The starting design is an antibody Fv modelled against cellulose synthase from Cupriavidus, in a sequence that may cover just one domain of the protein. All structures and binding changes here are computed, not measured in a lab.

Target: MSTLQYLTERHCSSQWRDVLGAFASELADTLDVASLRELMRRVGARFAERFDLGRCDTVADLEQALTQVWLRIDWGWTRIEDNGETLTIHHHCAPLRTALGESADAWSPGFLEGAYQHWFRVLGSSDALALTQVTQIDATGTVAFRFGR

Starting design: VH: EVQLLESGGGVVQPGGSLRLSCAASGFTFSNSAMNWVRQAPGRGLEWVSAINRFGDKTYYADSVKGRFTISRDNSKNTLYLQMNSLRAEDTAVYYCAKDRDNDDGRYSFGNFDYWGQGTLVTVSS VL: DIVMTQSPLSLPVTPGEPASISCRSSQSLDHGIFFVKFDWYLQKPGQSPQLLIYLVSRRASGVPDRFSGSGSGTDFTLKISRVEAEDVGVYYCMQSSSSSDTFGQGTRLEIK

Backbone model:
Amino acid sequence: MSTLQYLTERHCSSQWRDVLGAFASELADTLDVASLRELMRRVGARFAERFDLGRCDTVADLEQALTQVWLRIDWGWTRIEDNGETLTIHHHCAPLRTALGESADAWSPGFLEGAYQHWFRVLGSSDALALTQVTQIDATGTVAFRFGR
Amino acid sequence: EVQLLESGGGVVQPGGSLRLSCAASGFTFSNSAMNWVRQAPGRGLEWVSAINRFGDKTYYADSVKGRFTISRDNSKNTLYLQMNSLRAEDTAVYYCAKDRDNDDGRYSFGNFDYWGQGTLVTVSS
Amino acid sequence: DIVMTQSPLSLPVTPGEPASISCRSSQSLDHGIFFVKFDWYLQKPGQSPQLLIYLVSRRASGVPDRFSGSGSGTDFTLKISRVEAEDVGVYYCMQSSSSSDTFGQGTRLEIK
């Protein structure tokens, strides 16, 4: 067991880890990857509805509000690069691989995509702006998305 | 049909307290942020306070901070404003106003799409 | 706090003529990827205020197309292409920010 593997297993509750893994396996046997990714987007949006980021005017306000949500539930943190017309959203240390398994890497980040898309729309982003994944989730649970036109 | 009905206004002495209520119907109350806006006689509109849909984030104009408390009870579809340490300059009609709903989660601050009829608060000796 | 300054404060208009109301904020309302949170409200005599224009230029439900809003940064404008008798009242601009909402002082539109 590697040091990284040991630490990442500590960030997913043992009460739920095997149950979530079983759900992921059953869903993967039943649905194709595109359907699974869309399901995860809807789940992420429904999850995000449970949280209110408050009033945010700036990217810095947004980064801090998002990070507070994630840190409270041990889901890592958010960093945002402002590229002018686009944002790059870096989510660090999500427990997605530990909870759902490595085979879910192709669709599990859809959860974050859906959650971030929901929050940005609630805060008043244009409907023309969309969140798209731009890196693959890595062994630490880190993944990046582009938000833009 | 969206309806907002304020109550609890009246005449009170300086330093006194009042509690305003706004009964809401015709929409899903727990999906909307809510606001209080006041208008002194013959004067313009002044935003007083806002509360998010969950009730856990509140915002106040500087003129009322520390004296007024906004709250909501989503099980009763009711918005409240507790007004303490009232001053003559608090004399106004108080309106309940809701933020515009959107059906795809596009919730934004402002855009008060429905207003109540108002309740008069008079602070005088 | 962001201060909203309207001009003119009184606007007598002949029916059928255009009208224009300006609102200036004390600091820019632009937030990059987010909508500019700027509204216009109309309060007709004896009535509660009603939303007229939201997000700078979007007409609220039931608002005639003779009303239009525009602007960016610190400068915003409401235009009425042809004033009608039912347009009488006081027009307010409003901004919403992370700390507060603030109204302009109002523009009274009257038929002369």

Residues are numbered sequentially along each chain, not by an antibody scheme. Binder residues are marked heavy or light.

Heavy CDR-H2 lies along target Glu49 to Arg55, while CDR-H3 reaches target Arg55, Val122 and Asp127. Light CDR-L3 meets target Arg55 and Asp57, and CDR-L1 touches target Asp57, Leu87 and Leu123 to Ser126. Each round mutates the baseline, the best design so far.

What happens with heavy R53E, Y59F and R106G plus light D101Y? Heavy Arg53 and Tyr59 hydrogen-bond to the backbones of target Glu49 and Arg55, respectively. Heavy Arg106 forms a salt bridge with target Asp127, and light Asp101 with target Arg55.

Prediction: Binding is much weaker, and no reliable pose emerges. Each mutation removes a group that makes a polar contact, but their separate costs are unknown.

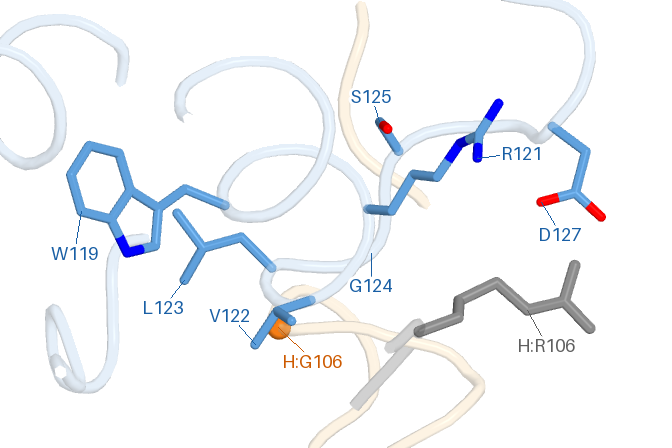
Heavy R106G near target Val122 and Asp127, with the old side chain gray, the new one orange and target residues blue. Only one of the repeated predictions is pictured each time, with dashes for its possible hydrogen bonds; only those that persist from model to model count as bonds in the text.

How do heavy F54Y, G105M, R106Y and S108T fare together? Heavy Phe54 rests on target Arg50, Phe51 and Asp52. Heavy Gly105 shares a backbone hydrogen bond with target Val122, which heavy Ser108 grazes, and heavy Arg106 pairs with target Asp127.

Prediction: This is expected to be a far weaker binder, with no dependable placement. Replacing glycine may restrict a backbone turn the loop needs, though any of the mutations could contribute.

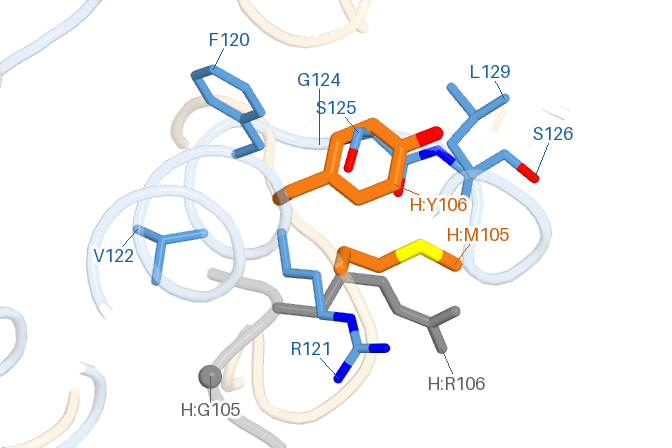
Heavy R106Y and G105M near target Arg121, Val122 and Ser125.

What about heavy R106Y and S108I with light G32P and F35E? Heavy Arg106 pairs with target Asp127, and heavy Ser108 skims target Val122. Light Gly32 has no steady partner, while light Phe35 lies against target Gly124 to Ser126.

Prediction: The set is predicted to strengthen binding, and all four mutations enter the baseline. Heavy Ile108 packs against target Val122 and Leu123. Light Glu35 makes a backbone hydrogen bond with target Gly124 and touches Ser126. Heavy Tyr106 and light Pro32 only brush the target, and light His31 stops packing on target Asp57. Better nonpolar packing or a stiffer CDR-L1 may help, and the Asp127 salt bridge appears dispensable here.

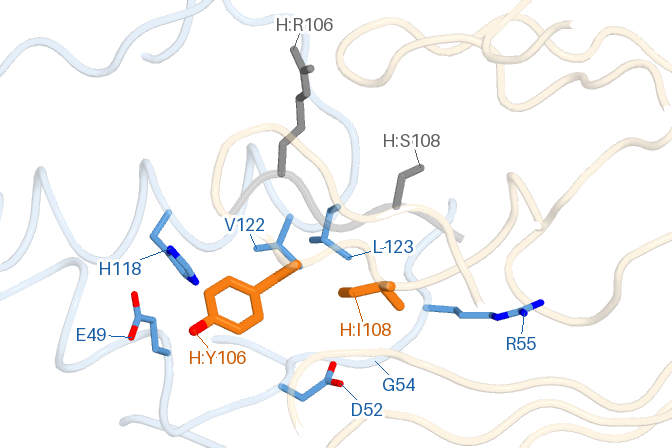
Heavy R106Y and S108I near target Val122 and Leu123.

What follows from heavy N52S and light S98P? Heavy Asn52 hydrogen-bonds to target Asp52. Light Ser98 sits against target Arg55 to Asp57, bonding to Asp57 through both backbone and side chain.

Prediction: Predicted binding is far weaker, and the pose is uncertain. Proline has neither a hydroxyl nor a backbone NH to offer target Asp57, and the shorter heavy Ser52 may not reach its partner.

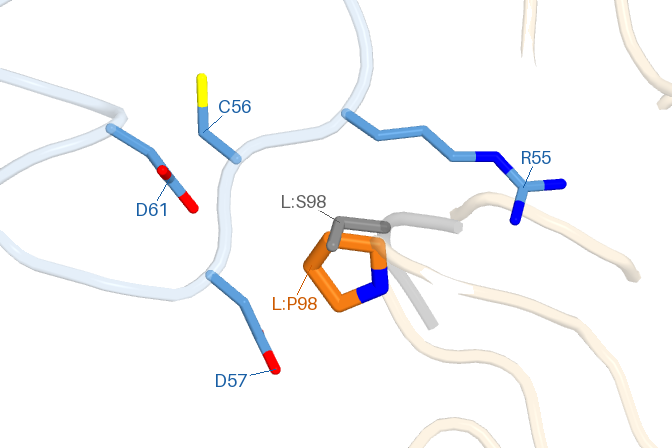
Light S98P beside target Arg55, Cys56 and Asp57.

Where do light E35P and S97K lead? Both existing residues bond through their backbones, light Glu35 to target Gly124 and light Ser97 to target Arg55.

Prediction: The pair is predicted to weaken binding sharply, leaving no trustworthy pose. Proline could distort the backbone facing target Gly124, and lysine could bring unwelcome positive charge near target Arg55.

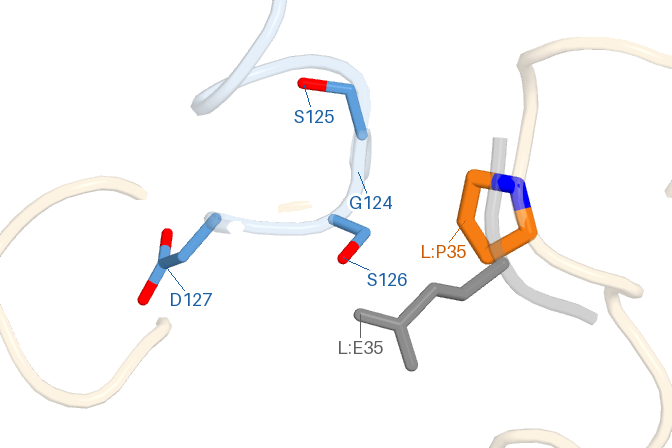
Light E35P beside target Gly124 to Asp127.

How does the design respond to heavy F54H and D104Y? Heavy Phe54 covers target Arg50 to Asp52, and in this baseline heavy Asp104 forms a salt bridge with target Arg121.

Prediction: A much weaker binder is expected, and its position is unresolved. Histidine offers a smaller, more polar ring and tyrosine lacks aspartate's charge, so either contact may suffer.

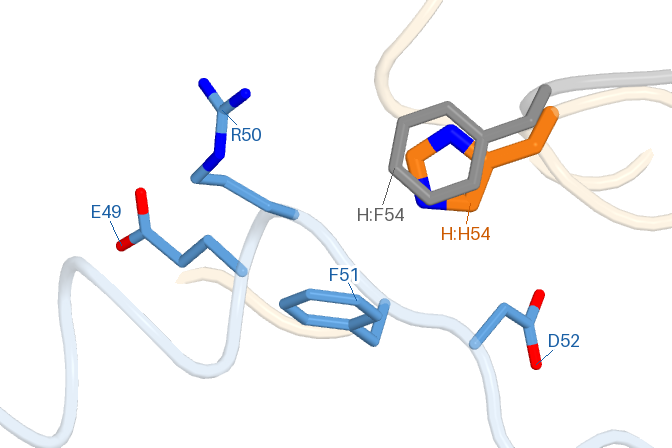
Heavy F54H beside target Glu49 to Asp52.

What comes of heavy F109L with light E35Y? Heavy Phe109 leans on target Arg55, while light Glu35 bonds to the backbone of target Gly124 and touches Ser126.

Prediction: Predicted binding becomes much weaker, with no convincing pose. Leucine gives up the flat face that can lie against arginine. Ring size alone is a poor explanation at light 35, since the starting design accommodates phenylalanine there.

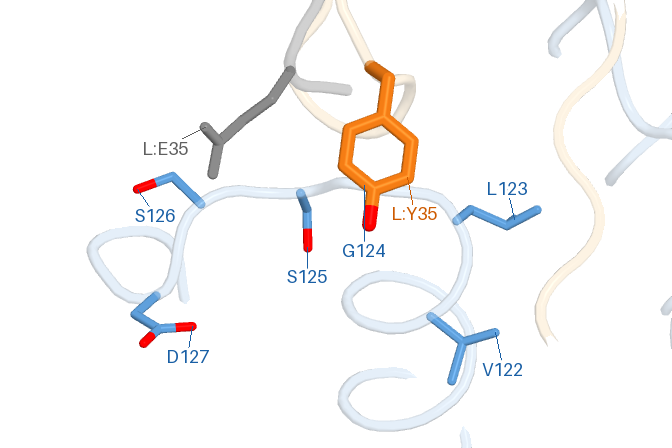
Light E35Y near target Gly124, Ser125 and Ser126.

What do light F34Y and K37Y do? Light Phe34 nestles against target Leu62 and Leu123 to Ser125. Light Lys37 hydrogen-bonds to the backbone of target Leu123.

Prediction: These mutations are predicted to weaken binding greatly, and the binder has no clear placement. The added hydroxyl at light 34 may suit its leucine neighbours poorly, or a rigid ring at light 37 may miss lysine's bond.

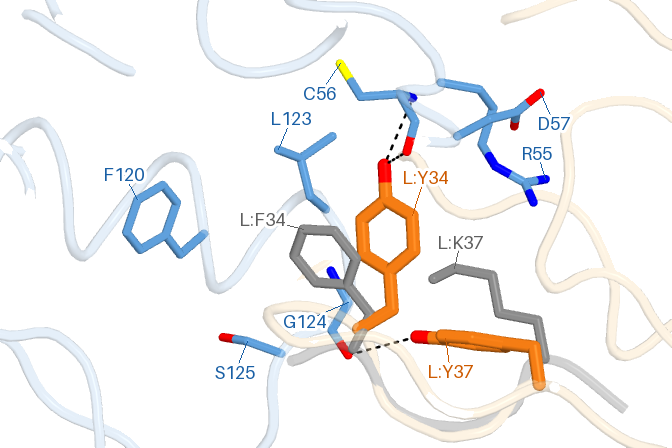
Light F34Y and K37Y near target Leu123, Gly124 and Ser125.

How about heavy R53Y and light I33T? Heavy Arg53 bonds to the backbone of target Glu49, and light Ile33 packs against target Leu87 and Phe147.

Prediction: The variant is expected to bind far more weakly, without a settled pose. Threonine is smaller and more polar than isoleucine, probably a poor match for that hydrophobic patch. Losing heavy Arg53, as in the first round, may also matter.

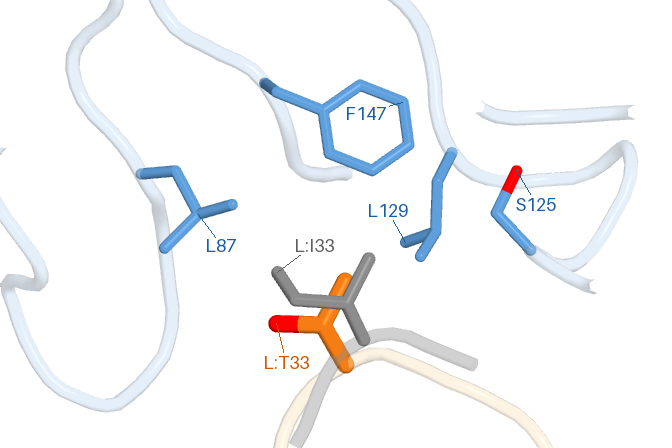
Light I33T near target Leu87, Leu129 and Phe147.

What is the effect of heavy I108S and F109W? Heavy Ile108, which returns to its original serine, packs on target Val122 and Leu123. Heavy Phe109 rests on target Arg55.

Prediction: Predicted binding is stronger, and both mutations carry forward. Heavy Trp109 spans target Arg55, Cys56 and Leu123, while heavy Ser108 only grazes target Val122. The larger ring plausibly takes over the Leu123 contact and links two stretches of the target, though it is not tested alone.

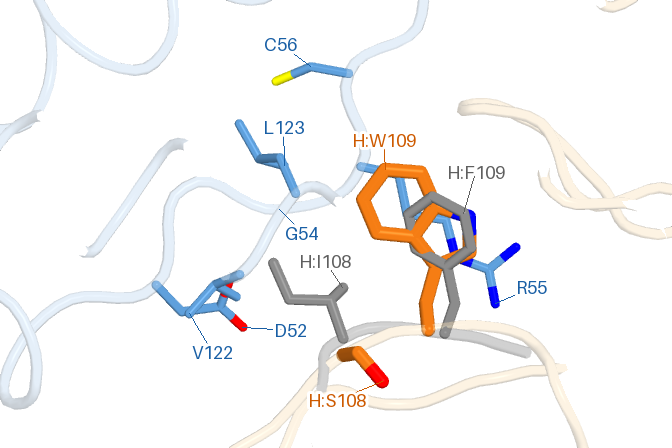
Heavy F109W and I108S near target Arg55, Cys56, Val122 and Leu123.

What do light H31Q and P32S bring? Light His31 now just brushes target Asp57, and light Pro32 skims target Gly84.

Prediction: Predicted binding is about the same, so the baseline stays. Light Gln31 grazes target Cys56 and Asp57, and light Ser32 hydrogen-bonds to target Asp82. Light Ile33 gains contact with target Glu85, while light Phe34 loses target Gly124. These small shifts may cancel out.

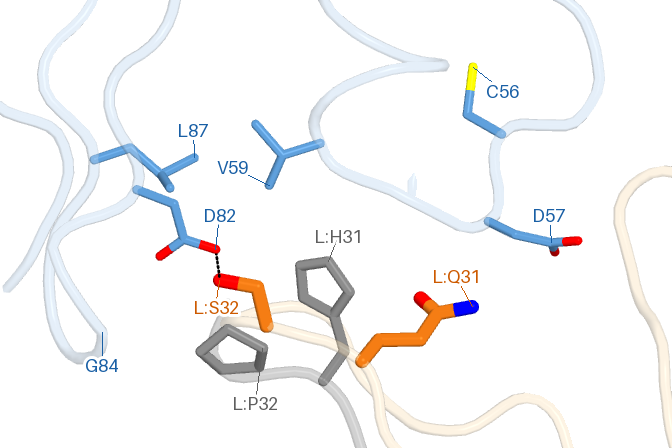
Light P32S and H31Q near target Asp57, Asp82 and Gly84.

How does heavy N102D combine with light P32E, I33L and S98G? Heavy Asn102 lightly touches target Arg121 and Val122, and light Pro32 target Gly84. Light Ile33 packs on target Thr86, Leu87 and Phe147, and light Ser98 hydrogen-bonds to target Asp57.

Prediction: The combination is predicted to weaken binding and is set aside. Heavy Asp102 gains a salt bridge with target Arg121, light Glu32 packs on target Gly84, and light Leu33 adds target Leu129. However, light Gly98 loses the Asp57 bonds, light Ser97 its bond to target Arg55, and light Phe34 its contact with target Leu62. Loosening CDR-L3 may outweigh the gains.

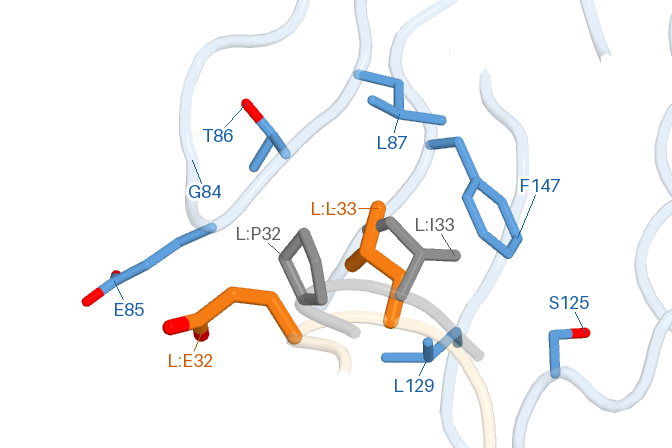
Light I33L and P32E near target Gly84, Leu87, Leu129 and Phe147.

What results from heavy A50D and F54I? Heavy Ala50 sits at the edge of target Arg55, and heavy Phe54 covers target Arg50 to Asp52.

Prediction: This is expected to be a weaker binder. Heavy Asp50 forms a salt bridge with target Arg55, but heavy Ile54 reaches only target Asp52. Heavy Asp104 also loses its salt bridge to target Arg121, and light Phe34 leaves target Leu62. The new charge pair may not repay the lost aromatic packing.

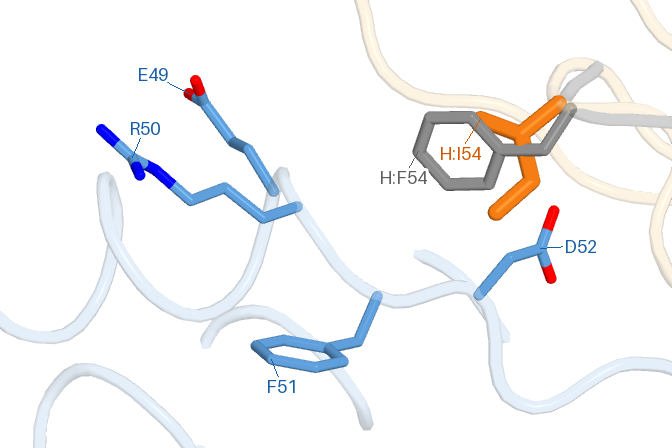
Heavy F54I beside target Arg50, Phe51 and Asp52.

What happens with heavy N102Y and Y107S? Heavy Asn102 skims target Arg121 and Val122, and heavy Tyr107 packs against target Val122.

Prediction: The pair is predicted to strengthen binding and joins the baseline. Heavy Tyr102 hydrogen-bonds to target Glu49 and packs against Glu49 and His118. Heavy Ser107 only brushes target Val122, but heavy Ser108 gains a backbone bond to it. The tyrosine's reach and a resettled loop may both help, despite the loss of heavy Asp104's salt bridge and light Phe34's contact with target Leu62.

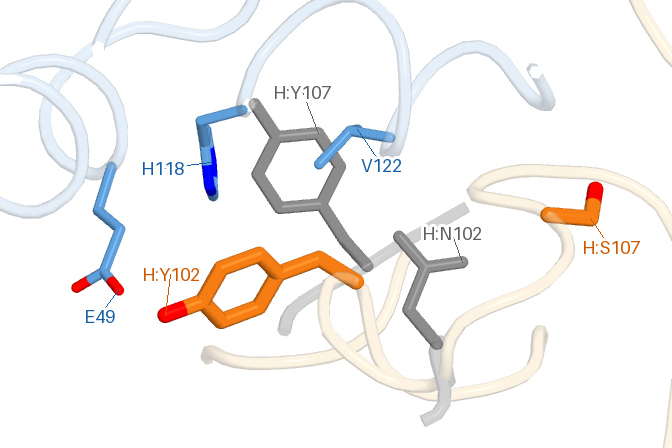
Heavy N102Y and Y107S near target Glu49, His118 and Val122.

That baseline is the best design overall, carrying heavy N102Y, R106Y, Y107S and F109W with light G32P and F35E. Its predicted binding is much stronger than at the start, although confidence in the modelled interface is only moderate.

Final design: VH: EVQLLESGGGVVQPGGSLRLSCAASGFTFSNSAMNWVRQAPGRGLEWVSAINRFGDKTYYADSVKGRFTISRDNSKNTLYLQMNSLRAEDTAVYYCAKDRDYDDGYSSWGNFDYWGQGTLVTVSS VL: DIVMTQSPLSLPVTPGEPASISCRSSQSLDHPIFEVKFDWYLQKPGQSPQLLIYLVSRRASGVPDRFSGSGSGTDFTLKISRVEAEDVGVYYCMQSSSSSDTFGQGTRLEIK

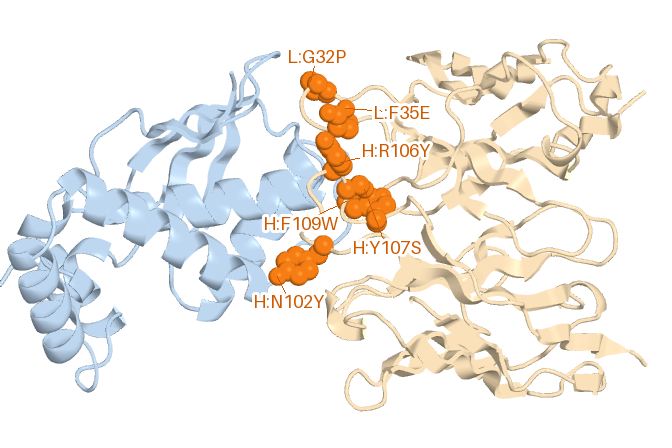
The final complex, with the target pale blue, the binder pale orange and side chains that differ from the start as orange spheres.

Because mutations always come in groups, the lessons for single positions are inferences. The predictions favor surrounding target Arg55 with aromatics at heavy 59 and 109, preferably tryptophan at 109, and an aspartate at light 101. They favor serines at light 97 and 98 for hydrogen bonds to target Arg55 and Asp57. Along target Glu49 to Asp52, they favor heavy Asn52, Arg53, Phe54 and Tyr102.

Hydrophobic side chains suit light 33, against target Leu87 and Phe147, and light 34, against target Leu123. The backbone of target Val122 to Gly124 offers hydrogen bonds to heavy Ser108, light Lys37 and light Glu35.

The predictions argue against replacing heavy Phe54 or light Ser98, making light 33 polar, or putting proline where the backbone bonds to the target. They also discourage giving up packing and hydrogen bonds for extra salt bridges, since designs that add one can still lose predicted affinity and designs that shed one can gain it.